# Mutating an antibody against a clostridial glyoxalase-family protein

Target sequence: MKLEKIDHICIAVKDVKKAEEAYARAFDLEAIDHYVEENEKIKVARFMIGDVAFEVMEATSPDSEVAKFIEKNGEGVFLISFKVPDVVAGLAELEQKGFPLIDHKPRRWRNSNFAFMHPKGFAGTLIELID

Starting antibody Fv: VH: QVQLVQSGAEVKKPGSSVKVSCEASGVSLGMAVVSWVRQAPGQGLEWMGGIIKFLGAINYAQKFQGRVTITADGLTSTVYMELSRLRSEDTAVYFCARDGHLLDLFDDEEYIWGQGTMVTVSA VL: DIQMTQSPSSLSASVGDRVTITCRASQSINDFLNWYQQKPGKAPSLLIFSADKLRSGVPSRFSGSGSGTDFTLTISSLQPEDFATYYCQQFFNFIYTFGQGTKVEIK

The target is a glyoxalase/bleomycin resistance protein/dioxygenase superfamily member from Clostridia. Its site includes a helical stretch bearing Glu65, Lys68, Phe69 and Lys72, hydrophobic strand residues Phe78 and Phe116, a loop from Gly98 to His104, and nearby Pro119 and Lys120.

Every structure and outcome here comes from computational prediction, with nothing measured. Numbering is sequential along each chain. Antibody residues carry a VH or VL label, and unlabelled residues belong to the target. Each trial mutates the baseline, the best design so far.

## Trial 1: VH I52V+F54L

What happens when two hydrophobic CDR-H2 residues shrink?

Prediction: The pair is strongly disfavored by the calculation. In the baseline, VH Ile52 rests on Ile102, and VH Phe54 lies against Glu40, Glu65 and Phe78. The mutant has no reliably modelled pose. Smaller side chains may underfill these spots, but neither mutation can be singled out.

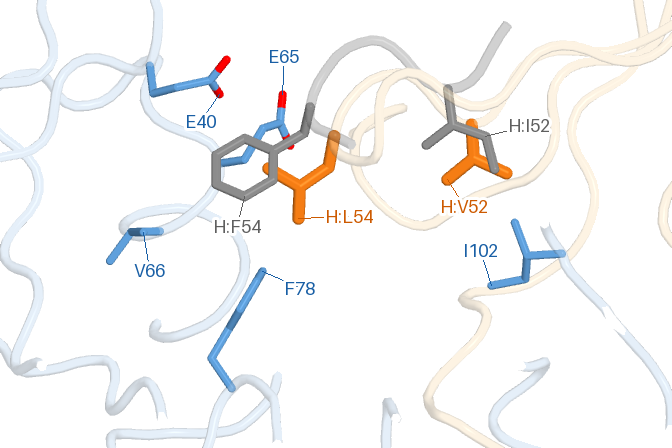
VH I52V+F54L near Glu40, Glu65, Phe78 and Ile102, with old side chains gray, new ones orange and target residues blue. In every panel, a dashed line is a polar contact in that particular model; only those that persist from model to model count as bonds in the text.

## Trial 2: VH D104F + VL N93S

How does an aromatic ring in CDR-H3 fare alongside a smaller CDR-L3 residue?

Prediction: Together they are predicted to improve binding. VH Phe104 gives up the aspartate's salt bridge to Lys72 and packs against Lys68 and Lys72, whose long carbon stems can accommodate a ring. VL Ser93 only grazes His104, where the asparagine packed. New salt bridges join VH Asp107 to Lys72 and VL Asp31 to Lys120. The credit cannot be divided, and both mutations enter the baseline.

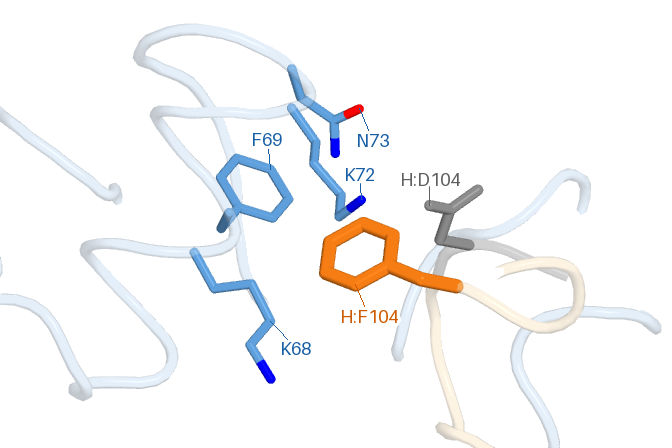
VH D104F beside Lys68, Phe69, Lys72 and Asn73.

## Trial 3: VH L103F

What does exchanging leucine for phenylalanine do in the middle of CDR-H3?

Prediction: The calculation favors it. In the current baseline, VH Leu103 packs only against Pro119. The ring also reaches Phe69, Phe78 and Leu126, suggesting that it fills this hydrophobic pocket more completely. VH L103F is carried forward.

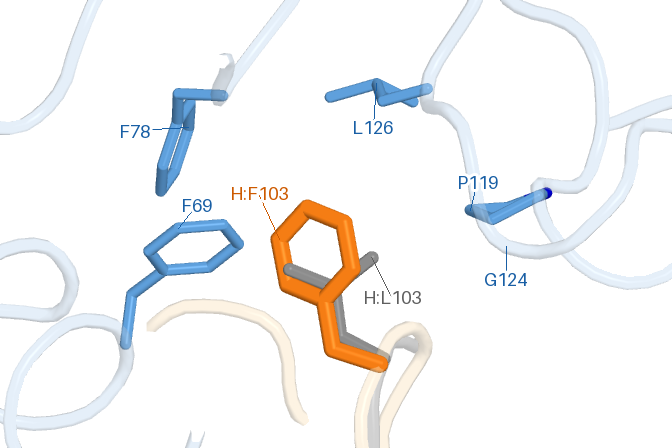
VH L103F among Phe69, Phe78, Pro119 and Leu126.

## Trial 4: VH H101K+F104E

What if CDR-H3 offers lysine and glutamate to the charged helix?

Prediction: This is predicted to impair binding severely. VH His101 hydrogen-bonds to Glu65, whereas the lysine hardly reaches it. VH Glu104 still touches Lys72 but loses the ring's contact with Lys68. The charges look complementary, yet neither forms a salt bridge, so close fit seems to be lost for little return.

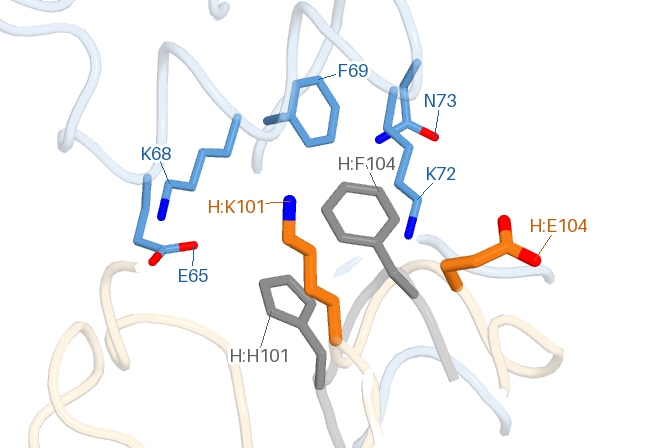
VH H101K+F104E near Glu65, Lys68 and Lys72.

## Trial 5: VH F103D

How does aspartate do at VH position 103?

Prediction: It is heavily disfavored. The ring's packing against Phe69, Phe78, Pro119 and Leu126 disappears, and the aspartate finds no stable partner. A short, charged group probably stays with water rather than entering such a nonpolar pocket.

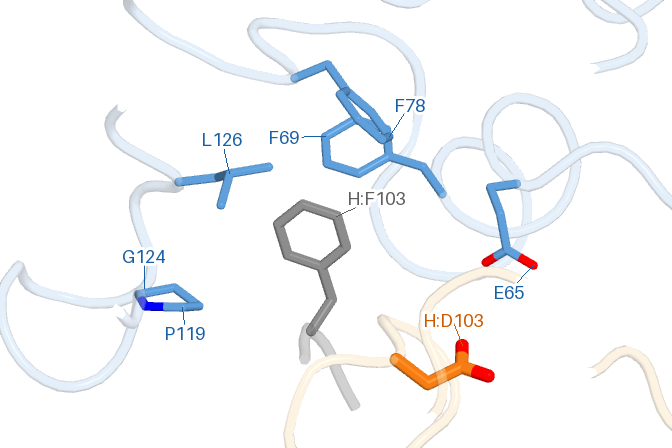
VH F103D with Phe69, Phe78, Pro119 and Leu126.

## Trial 6: VH F103I

And isoleucine at the same position?

Prediction: Binding is predicted to suffer greatly. VH Ile103 retains Phe69 and Phe78 but misses Pro119 and Leu126, and the VL Asp31 salt bridge to Lys120 is lost. Since leucine also trails phenylalanine, the pocket appears to reward a ring's size and shape beyond hydrophobicity alone.

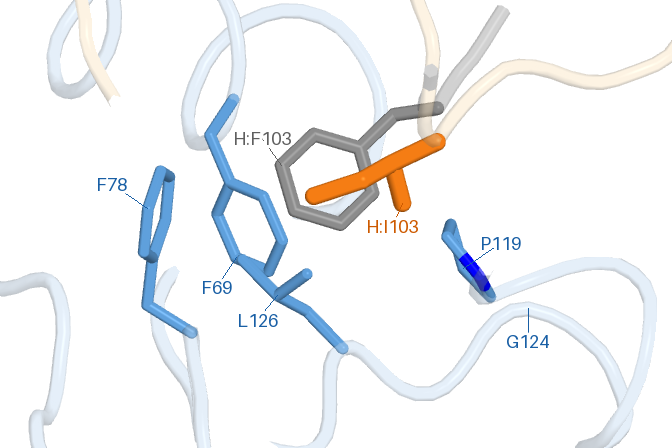
VH F103I with Phe69, Phe78, Pro119 and Leu126.

## Trial 7: VL F94W

What follows from enlarging this CDR-L3 ring?

Prediction: The mutation is predicted to impair binding. Both rings pack against Ile102, but the backbone hydrogen bond from VL Phe94 to His104 is absent with tryptophan. The extra bulk may nudge the loop out of position.

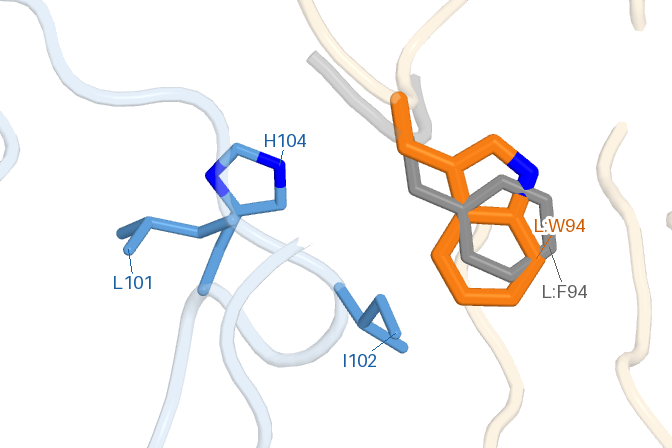
VL F94W beside Leu101, Ile102 and His104.

## Trial 8: VH F104N+L105P

How do asparagine and proline fare side by side in CDR-H3?

Prediction: The calculation strongly disfavors them. VH Asn104 merely brushes Lys72 and Asn73, giving up the ring's packing on Lys68 and Lys72. VH Pro105 contacts Lys120 as the leucine did. Lost packing is a plausible cause, although proline may also strain the loop.

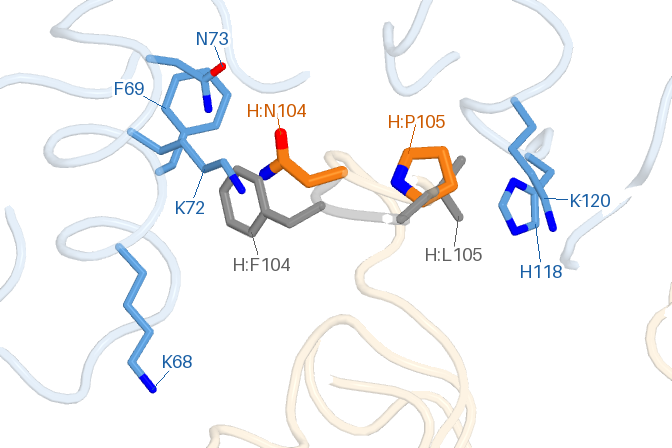
VH F104N+L105P near Lys68, Lys72, Asn73 and Lys120.

## Trial 9: VH A57P + VL S50A

What comes of changing two small residues, in CDR-H2 and CDR-L2?

Prediction: A large loss of binding is predicted. VH Pro57 packs against Ile102 and Arg107, which the alanine only skimmed. However, VH Gly56 loses its backbone hydrogen bond to Arg107, and VH Ile52 leaves Ile102. VL S50A removes a faint contact with Lys120. Proline may distort CDR-H2, though its effect is not isolated.

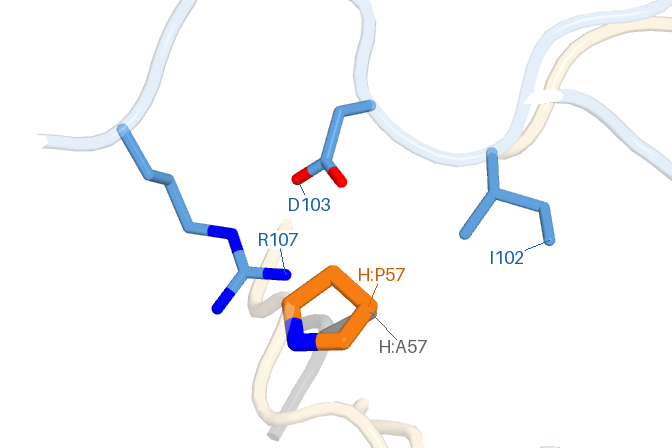
VH A57P beside Ile102, Asp103 and Arg107.

## Trial 10: VH S28T + VL F91S

What happens when CDR-H1 gains a methyl group and CDR-L3 loses a ring?

Prediction: The combination is favored by the calculation. VH Ser28 bonded to the backbone of Asp63, while the threonine hydrogen-bonds to Glu65 and packs against Lys68. VH Gly30 also gains a backbone bond to Glu65. VL F91S gives up packing on Lys120.

A closer hold on the helix may help, but similar shifts appear in disfavored trials 4 and 8, so these contacts only partly explain the gain. Both mutations join the baseline.

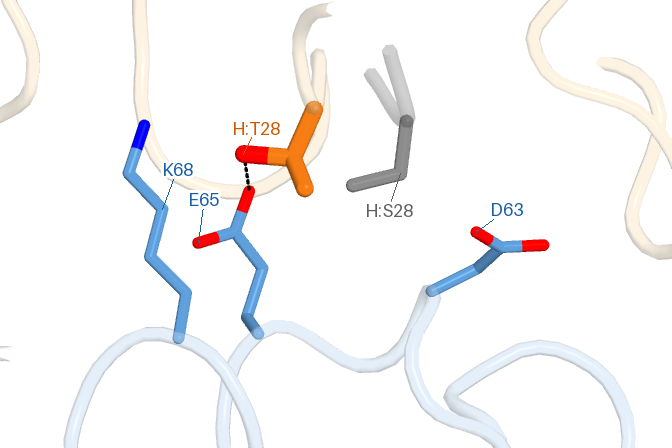
VH S28T near Asp63, Glu65 and Lys68.

## Trial 11: VL S93E

How does a negative charge do at this CDR-L3 position?

Prediction: Predicted binding is essentially unchanged. VL Ser93 now hydrogen-bonds to His104, and glutamate packs against that residue instead. One contact seems to substitute for the other. The baseline keeps serine.

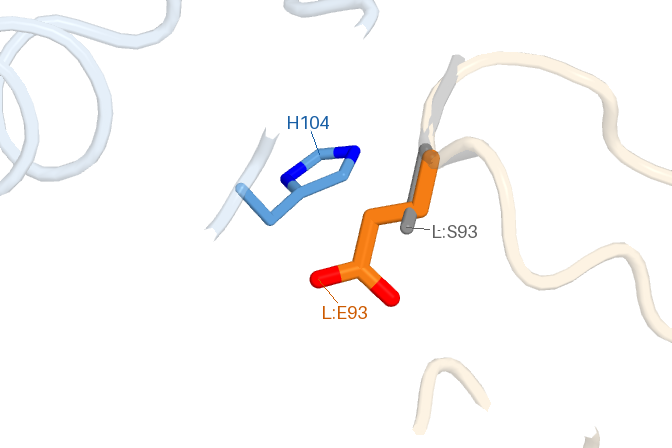
VL S93E beside His104.

## Trial 12: VH F104T + VL F32Q

What if rings in CDR-H3 and CDR-L1 both become polar?

Prediction: The pair is predicted to impair binding sharply. VH Phe104 covers Lys68, Phe69, Lys72 and Asn73, while threonine scarcely meets Lys72. VL Gln32 gains a hydrogen bond to Lys120 but drops the ring's packing on Pro100 and His118. VL Asp31 and VL Ser50 also lose their bonds to Lys120. The new polar contacts apparently cannot offset these combined losses.

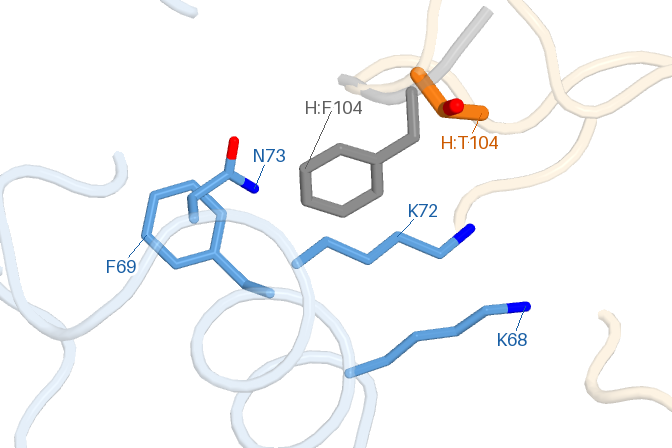
VH F104T beside Lys68, Phe69, Lys72 and Asn73.

## Trial 13: VH F54L+A57H

How does CDR-H2 respond when one residue shrinks and another grows?

Prediction: This is strongly disfavored. VH Phe54 lay against Glu40, Glu65 and Phe78, with VH Ala57 just touching Ile102, Asp103 and Arg107. The mutant cannot be placed with confidence. Trial 1 shares both VH F54L and this outcome, hinting that the ring matters, but the mutation is never tested alone.

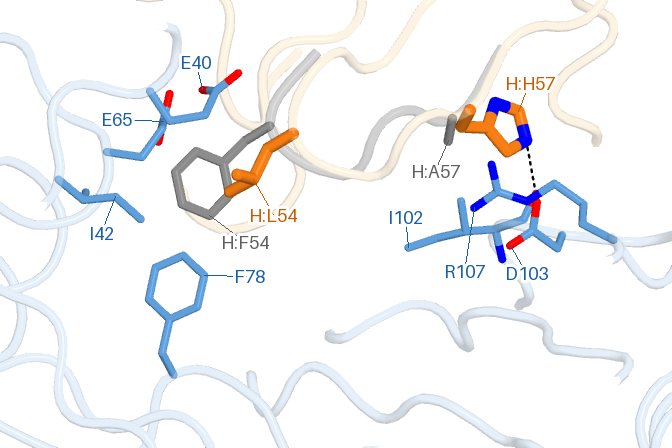
VH F54L+A57H near Glu40, Glu65, Phe78, Ile102 and Arg107.

## Trial 14: VH D107Q

What does a neutral amide do in place of this CDR-H3 aspartate?

Prediction: It is predicted to impair binding substantially. The salt bridge to Lys72 gives way to a glancing contact, and VL Phe32 loses its packing on His118. As the only mutation here, it suggests that the charge pair is important.

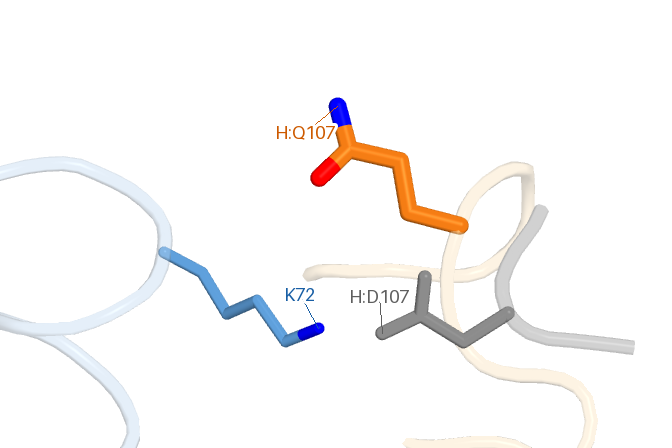
VH D107Q beside Lys72.

## The resulting design

The best design comes from trial 10 and carries VH S28T+L103F+D104F and VL F91S+N93S. The calculation favors it by a wide margin over the start and models its interface with confidence.

Final antibody Fv: VH: QVQLVQSGAEVKKPGSSVKVSCEASGVTLGMAVVSWVRQAPGQGLEWMGGIIKFLGAINYAQKFQGRVTITADGLTSTVYMELSRLRSEDTAVYFCARDGHLFFLFDDEEYIWGQGTMVTVSA VL: DIQMTQSPSSLSASVGDRVTITCRASQSINDFLNWYQQKPGKAPSLLIFSADKLRSGVPSRFSGSGSGTDFTLTISSLQPEDFATYYCQQSFSFIYTFGQGTKVEIK

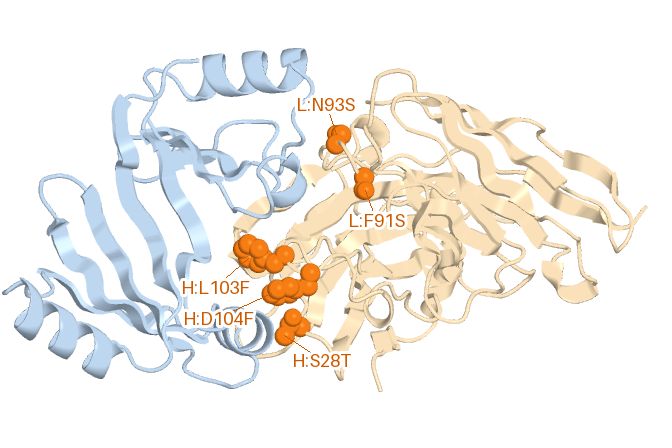
The final complex, with the target pale blue, the antibody pale orange and side chains that differ from the start as orange spheres.

## What this target wants from a binder

The predictions favor aromatic packing supported by well-placed charges. The clearest preferences, each tested by single mutations, are phenylalanine at VH 103, against Phe69, Phe78 and Leu126, and aspartate at VH 107, paired with Lys72. At VL 94, phenylalanine is preferred to tryptophan, while VL 93 accepts serine or glutamate.

Paired mutations suggest, less firmly, keeping phenylalanine at VH 104 along the lysine-bearing helix, at VH 54 by Phe78, and at VL 32 by Pro100, His118 and Lys120. In the favored model, VH Thr28 and VH His101 hydrogen-bond to Glu65, and VL Asp31 pairs with Lys120.

The calculations argue against aliphatic or charged replacements at VH 103 and against neutralizing VH Asp107. Combinations that make VH 104 polar, shrink VH 54, or put proline at VH 57 or VH 105 are also disfavored.